Scientist: The target is the serine-protein kinase RsbW from Enterobacteriaceae. Its site is mostly helical, with hydrophobic side chains among charged ones.

Target sequence: MSAVLTLPARLDALGPLADALAQFMAPLPVDDGWRFAFDLAVCEAAANVIRHALEETPARHFTVEFHRDDASAWVKLADDGNAIPDDRLDAARDRAQDDDAALMSEGGRGLMLIYACVDEVDYRAGQINSLTLRKRFTGDVVT

Starting minibinder, 65 residues: NDSDYELVFVWDGEKFYIRADDLSLDDKARHLWKVLASLGIKPSNYKLFAVPKGPGEPIEIEYRP

Computed backbone of the complex, before any changes:
Amino acid sequence: MSAVLTLPARLDALGPLADALAQFMAPLPVDDGWRFAFDLAVCEAAANVIRHALEETPARHFTVEFHRDDASAWVKLADDGNAIPDDRLDAARDRAQDDDAALMSEGGRGLMLIYACVDEVDYRAGQINSLTLRKRFTGDVVT
Amino acid sequence: NDSDYELVFVWDGEKFYIRADDLSLDDKARHLWKVLASLGIKPSNYKLFAVPKGPGEPIEIEYRP
């Protein structure tokens, strides 16, 4: 189990997050395209938590856990803020079939980028919301 | 040089910051264009900027896949 970061809900926390993520990714058996995609997905997920779940409230915090095994890496973000609506998650996942700007309403663009950049997205809403992003080391990636 | 800039793209008024700081600006742009193209997002739908980390004005980056 990797160390857990606790970050304040302000956008400059993305700097320390990206630094920790780069250190986590350094020993992984992956290329630069993989690292770019995973970094984009994790940073967009954190931006979503900061802006929407926690409404940029610096006294509030979220956690980020980094994990890997021999086949894949995954990151779990957890917050106690506003949940992502199910219809927004579904729309972001289904983008390959429809490039309509109406389906890409505000809030959906970041989620769509996340789905494009990782292999699995698992979201659980509750008292604590959790978002898990997983990317396999050997799978084809769009990036 | 590339380490003095961050890559930002603007899509329908929403800004997205590219953090993969260990990549060159050109490599970041190329990877981003591939991701956006895979989603059917045309270059006319967004603008891409190199934004200096210190003082200075953003520089628009033209699409060059």
């Amino acid at each position: 189990m990797s160390a857990v970061l606790t970050l304040p809900a302000r956008l400059d926390a993305l700097g320390p997050l990206a630094d920790a993520l780069a250190q986590f990714m350094a020993p992984l058996p992956v290329d630069d395209g993989w690292r770019f995609a995973f970094d984009l997905a994790v940073c967009e997920a954190a931006a979503n938590v900061i802006r929407h779940a926690l409404e940029e409230t610096p006294a509030r915090h979220f956690t980020v856990e980094f994990h890997r095994d021999d086949a894949s890496a995954w990151v779990k973000l957890a917050d106690d803020g506003n949940a992502i609506p199910d219809d927004r998650l579904d729309a972001a996942r289904d983008r390959a079939q429809d490039d309509d700007a109406a389906l890409m309403s505000e809030g959906g663009r970041g989620l769509m980028l996340i789905y494009a950049c990782v292999d699995e997205v698992d979201y659980r809403a509750g008292q604590i919301n959790s978002l898990t992003l997983r990317k396999r080391f050997t799978g084809d990636v769009v990036t | 040089n590339d380490s003095d800039y961050e890559l930002v793209f603007v899509w329908d008024g929403e800004k997205f910051y590219i953090r993969a700081d260990d990549l060159s600006l050109d490599d970041k742009a190329r990877h981003l264009w591939k991701v956006l193209a895979s989603l059917g997002i045309k270059p006319s739908n967004y603008k891409l900027f190199a934004v200096p980390k210190g003082p200075g004005e953003p520089i628009e980056i033209e699409y060059r896949p």

Colleague: Every structure and effect on binding here is computed rather than measured.

Scientist: In which direction does F9L in the binder shift affinity?

Colleague: Upward, in the prediction. On the first strand, Phe9 rests against target Leu113, which Leu9 only grazes. Meanwhile binder Trp11 gains contact with that leucine, and binder Phe16 with target Gly110, so the smaller residue may let its neighbours settle. This becomes the best design so far.

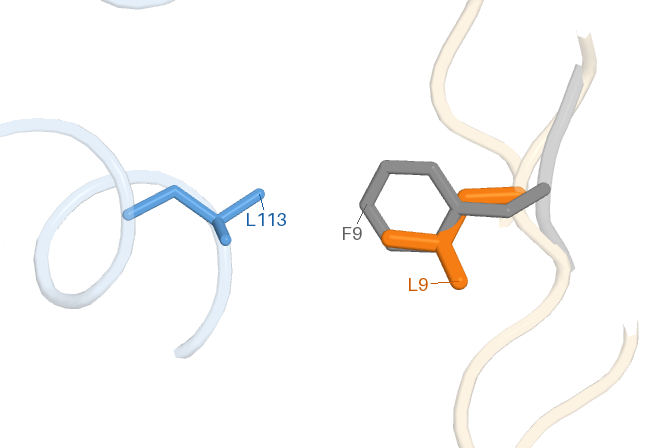
F9L beside target Leu113, with the old side chain gray, the new one orange and the target's residues blue. Only one of the repeated predictions is pictured each time, with dashes for its possible hydrogen bonds; the text follows the consensus of the predictions, so the two can differ.

Scientist: Is adding W11Y and F16L likely to gain or lose affinity?

Colleague: A large loss is predicted, so both are dropped. Tyr11 keeps target Arg109 and hydrogen-bonds to target Arg95, but leaves target Met112 and Leu113. On the second strand, Leu16 keeps target Glu44 while losing Arg109, Gly110 and Leu113. Binder Ala20 also loses its backbone hydrogen bond to target Asp39. Reduced hydrophobic coverage probably matters, though either mutation could be responsible.

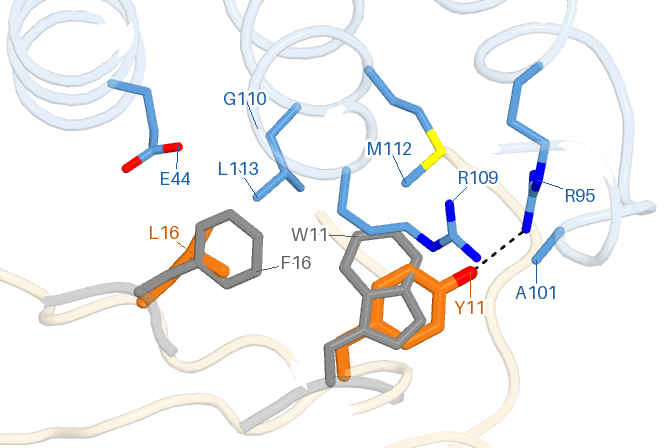
W11Y and F16L, with target residues including Glu44, Arg95, Arg109, Met112 and Leu113.

Scientist: Would you expect D21P to destabilise the complex?

Colleague: No, the modelled complex is stabilised, and the proline stays. Asp21, in a binder loop, has no steady partner, whereas Pro21 lies against target Ala18. Its ring may both supply a nonpolar surface and stiffen the loop.

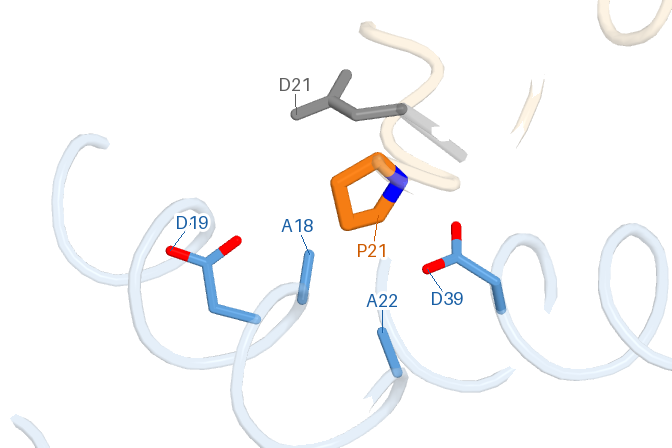
D21P with target Ala18, Asp19, Ala22 and Asp39.

Scientist: Do R19Y and L39M together help or hurt?

Colleague: They help predicted binding, and both carry forward. In the loop, Tyr19 keeps arginine's contacts with target Ala18 and Cys43 and adds Leu14 and Gly15. On the binder's helix, Met39 keeps target Ala116 and trades Ala96 for Met112 and Leu113. Binder Pro21 also reaches target Ala22. Both mutations plausibly improve nonpolar packing, but their contributions cannot be separated.

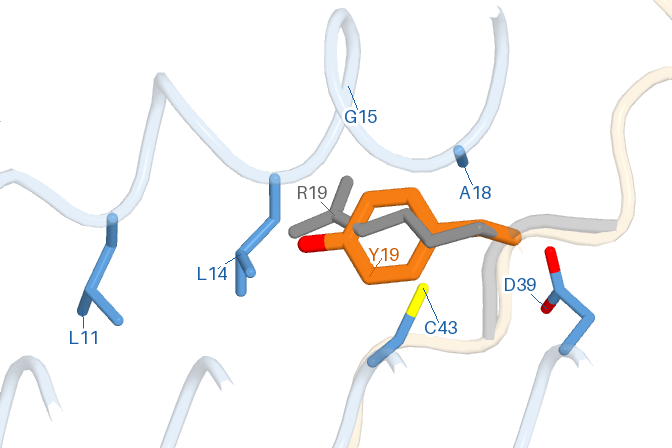
R19Y, with target residues including Leu14, Gly15, Ala18 and Cys43.

Scientist: Up, down or flat: binding after L32M?

Colleague: Flat, as computed, so Leu32 stays. Either side chain at this helix position meets target Phe36. Methionine also reaches target Leu40, with no evident benefit.

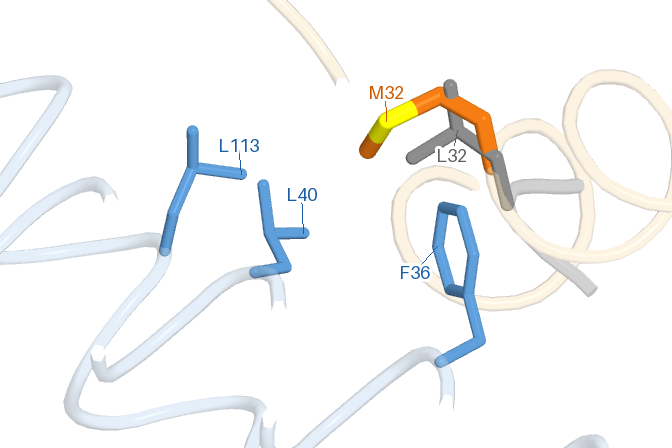
L32M with target Phe36, Leu40 and Leu113.

Scientist: Is the variant with D22L and M39D affinity-enhancing, affinity-reducing or neutral?

Colleague: Affinity-reducing, by prediction, and neither mutation is kept. Loop residue Leu22 sits against target Ala22, which aspartate only brushes, but binder Asp39 loses target Met112 and Leu113, retaining Ala116. A charge facing that hydrophobic patch is a plausible cause, though the pairing leaves it unproven.

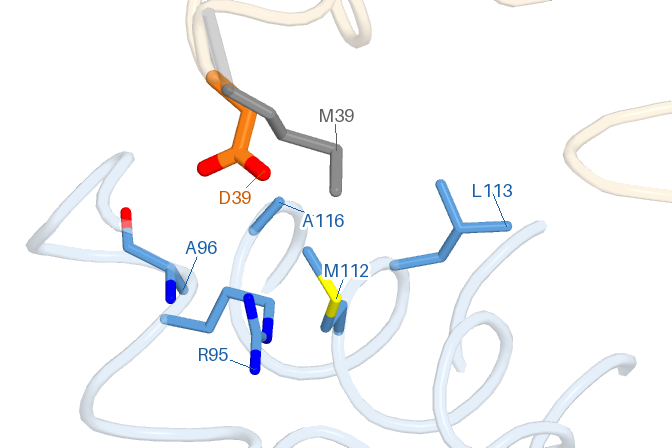
M39D, with target residues including Met112, Leu113 and Ala116.

Scientist: Which way does Y19P move affinity?

Colleague: Sharply downward in the prediction, so Tyr19 remains. Proline keeps target Ala18 and Cys43 but gives up Leu14 and Gly15. Binder Ala20 also loses its packing against target Asp39, and binder Pro21 against target Ala22. Proline here probably distorts the loop as well as covering less surface.

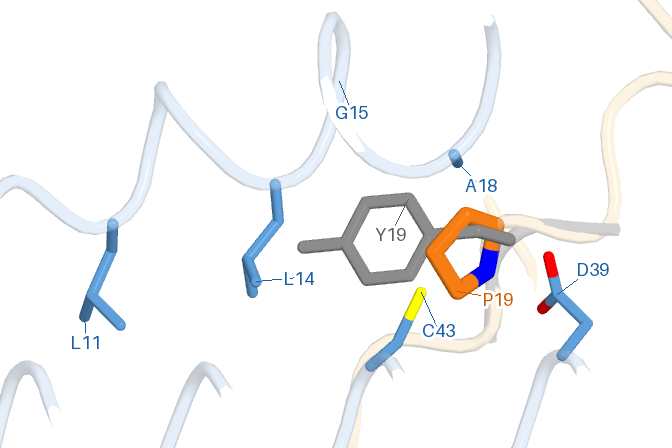
Y19P, with target residues including Leu14, Gly15, Ala18 and Cys43.

Scientist: Should A20V with L32V gain or lose affinity?

Colleague: It is expected to lose a great deal, and both are discarded. Val20 still touches target Asp39 and adds Phe36, but the backbone hydrogen bond is gone. Val32 retains target Phe36. Binder Tyr19 loses target Gly15 and Ala18, and binder His31 loses target Gly33. A branched residue may crowd the loop, although the shorter helix side chain could contribute.

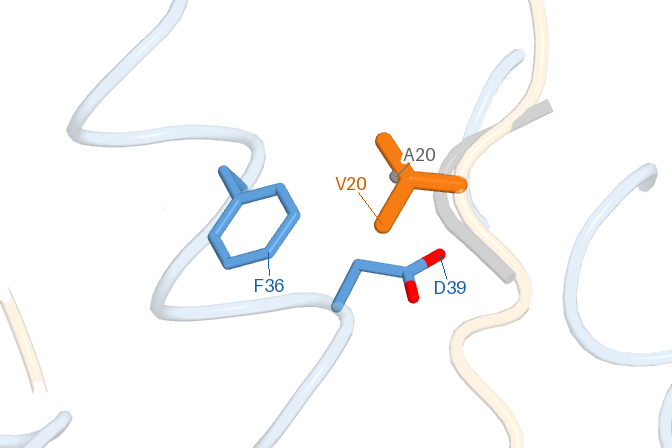
A20V with target Phe36 and Asp39.

Scientist: Would W11D with L32M destabilise the complex?

Colleague: Yes, severely, as modelled, so neither is kept. Asp11 forms a salt bridge with target Arg109 but abandons Met112 and Leu113, while binder Asp12 loses its packing and salt bridge with that arginine. Met32 again adds target Leu40. Since L32M alone is neutral, W11D is the likely cause: a charge pair apparently cannot replace the broad ring.

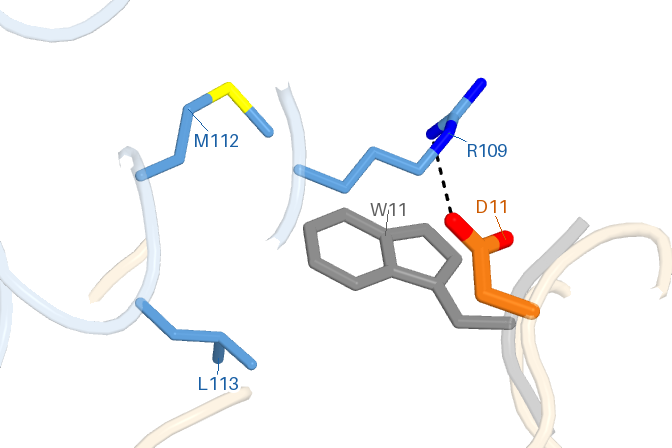
W11D with target Arg109, Met112 and Leu113.

Scientist: Does Y17T help or hurt?

Colleague: Neither, by prediction, and Tyr17 stays. This second-strand tyrosine only skims target Glu44, and threonine makes no lasting contact, so there seems little to lose.

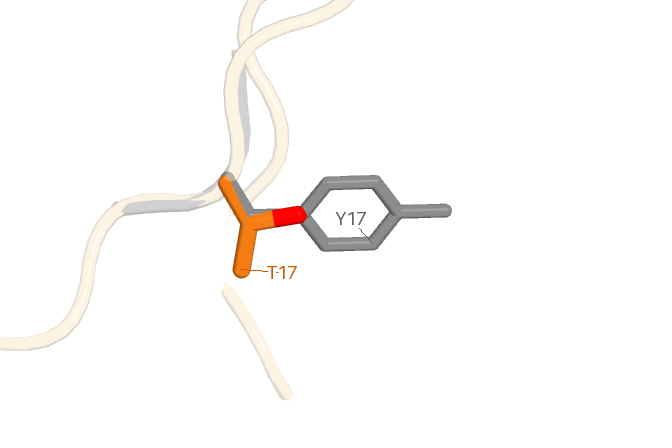
Y17T, with no target residue close enough to be drawn.

Scientist: Is binding up, down or flat after D12Y?

Colleague: Predicted binding is flat, so Asp12 remains. Tyrosine in this loop still leans on target Arg109 but cannot form aspartate's salt bridge, suggesting that the bridge is dispensable.

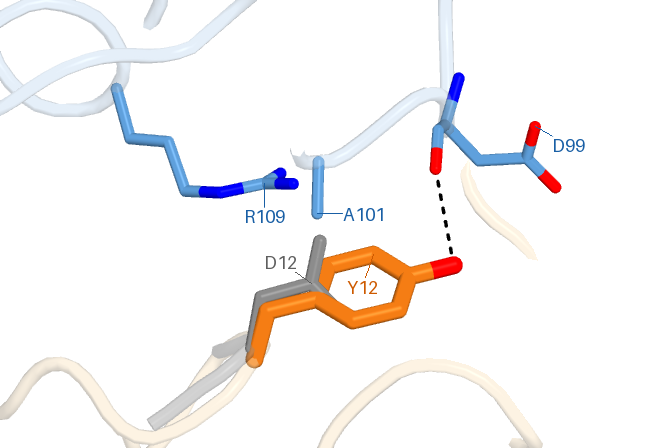
D12Y with target Asp99, Ala101 and Arg109.

Scientist: How would you classify H31F?

Colleague: Neutral for computed affinity, and His31 stays. Both rings lie along target Asp32, Gly33 and Phe36, so this helix position apparently accepts either.

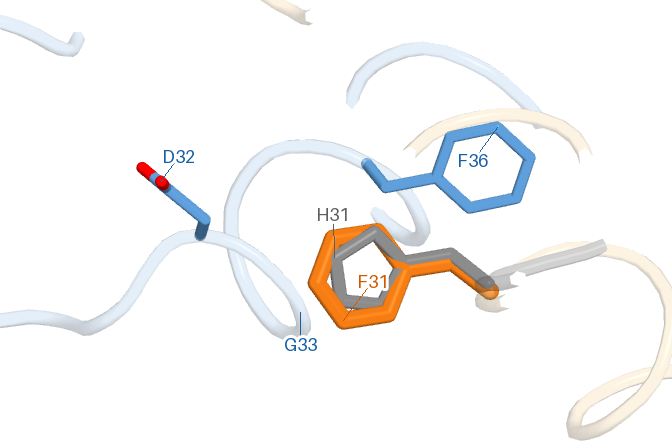
H31F with target Asp32, Gly33 and Phe36.

Scientist: In which direction do K28W and K42D shift affinity?

Colleague: A steep drop is predicted, and both are set aside. On the helix, Lys28 lies against target Phe36, which tryptophan hardly reaches. Loop position 42 has no steady target contact either way. Binder Ala20 loses its hydrogen bond and packing with target Asp39, and binder Pro21 loses target Ala18. Their loop seems displaced, but the contacts don't reveal which mutation does it.

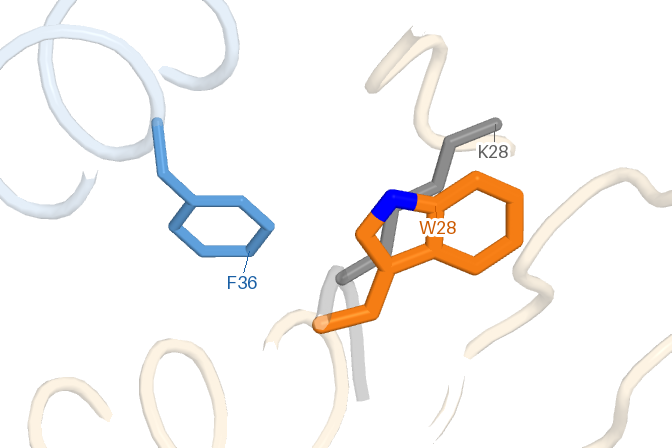
K28W with target Phe36.

Scientist: Is P21E likely to gain or lose affinity?

Colleague: It is predicted to lose affinity, so Pro21 stays. Glutamate gives up target Ala18 and Ala22 and finds no steady partner. Binder Tyr19 loses target Gly15, and binder Ala20 its packing with target Asp39. Like the original aspartate, it may be too polar for those alanines, or repelled by target Asp19.

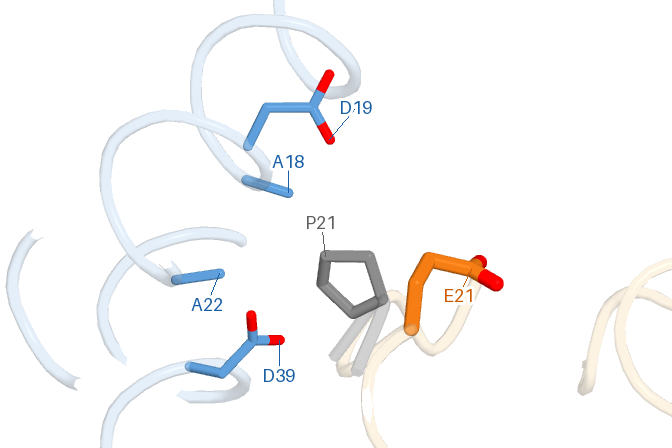
P21E with target Ala18, Asp19, Ala22 and Asp39.

Scientist: Would you expect D12G with E14K to destabilise the complex?

Colleague: No, modelled stability is about the same, and neither is adopted. Gly12 loses the salt bridge and only brushes target Arg109. Second-strand position 14 remains peripheral, grazing target Glu106 and Gly107, and now Ser105 instead of Arg109. Charge at this edge appears to matter little.

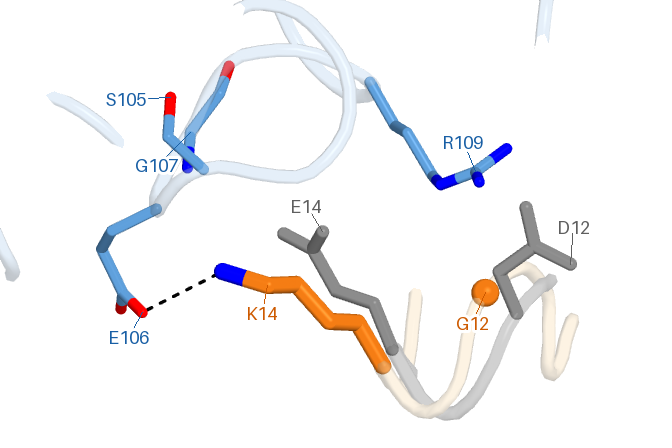
E14K and D12G with target Ser105, Glu106, Gly107 and Arg109.

Scientist: Does W11F help or hurt?

Colleague: It hurts predicted binding, so Trp11 stays. Phenylalanine keeps target Arg109 but loses Met112 and Leu113, and binder Glu14 settling against that arginine does not compensate. As with tyrosine and aspartate, the smaller side chain seems unable to span the patch.

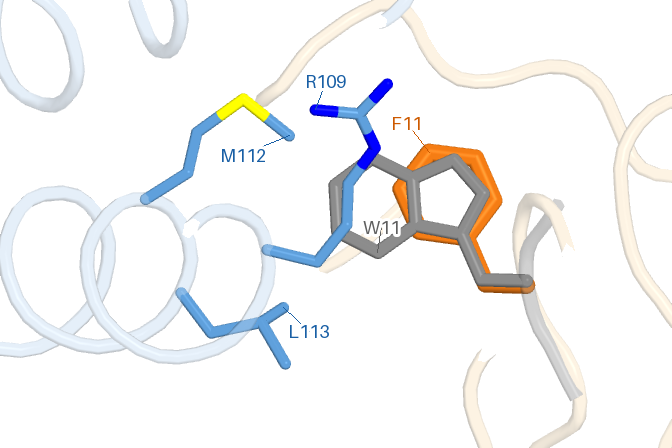
W11F with target Arg109, Met112 and Leu113.

Scientist: Which design is best overall?

Colleague: The one carrying F9L, R19Y, D21P and L39M. It ranks far above the start, with a confidently predicted interface.

Its sequence: NDSDYELVLVWDGEKFYIYAPDLSLDDKARHLWKVLASMGIKPSNYKLFAVPKGPGEPIEIEYRP

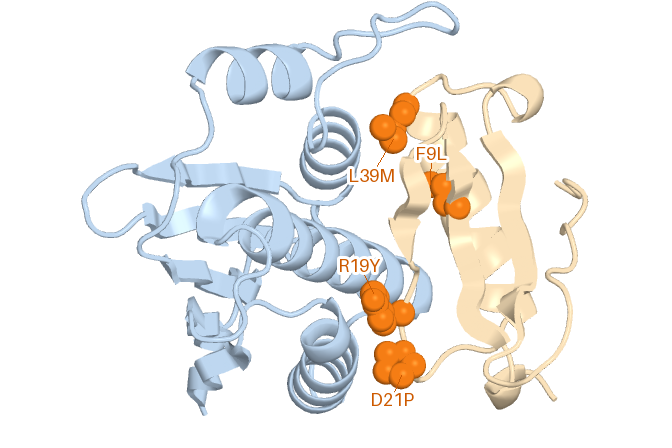
The whole final complex, with the target pale blue, the binder pale orange and side chains that differ from the start as orange spheres.

Scientist: So what does this target want from a binder?

Colleague: The predictions favor broad nonpolar contact. On the binder's strands, that means large aromatics, Trp11 and Phe16, over the target's Arg109 to Leu113 stretch, with the smaller Leu9 alongside. In the binder's loop, they favor Tyr19 across target Leu14, Gly15, Ala18 and Cys43, a small Ala20 whose backbone bonds to target Asp39, and Pro21 against target Ala18 and Ala22. Binder Ile18, Leu23, Lys28, His31, Leu32 and Val35 surround target Phe36, while hydrophobic binder Met39 covers target Met112, Leu113 and Ala116.

Binder positions 12, 14, 17 and 31 tolerate the mutations tried, and 32 accepts methionine. The predictions argue against shrinking binder Trp11, proline at 19 and acidic residues at 21. From paired mutations only, they also caution against leucine at 16, valine at 20 or 32, tryptophan at 28, and aspartate at 39 or 42.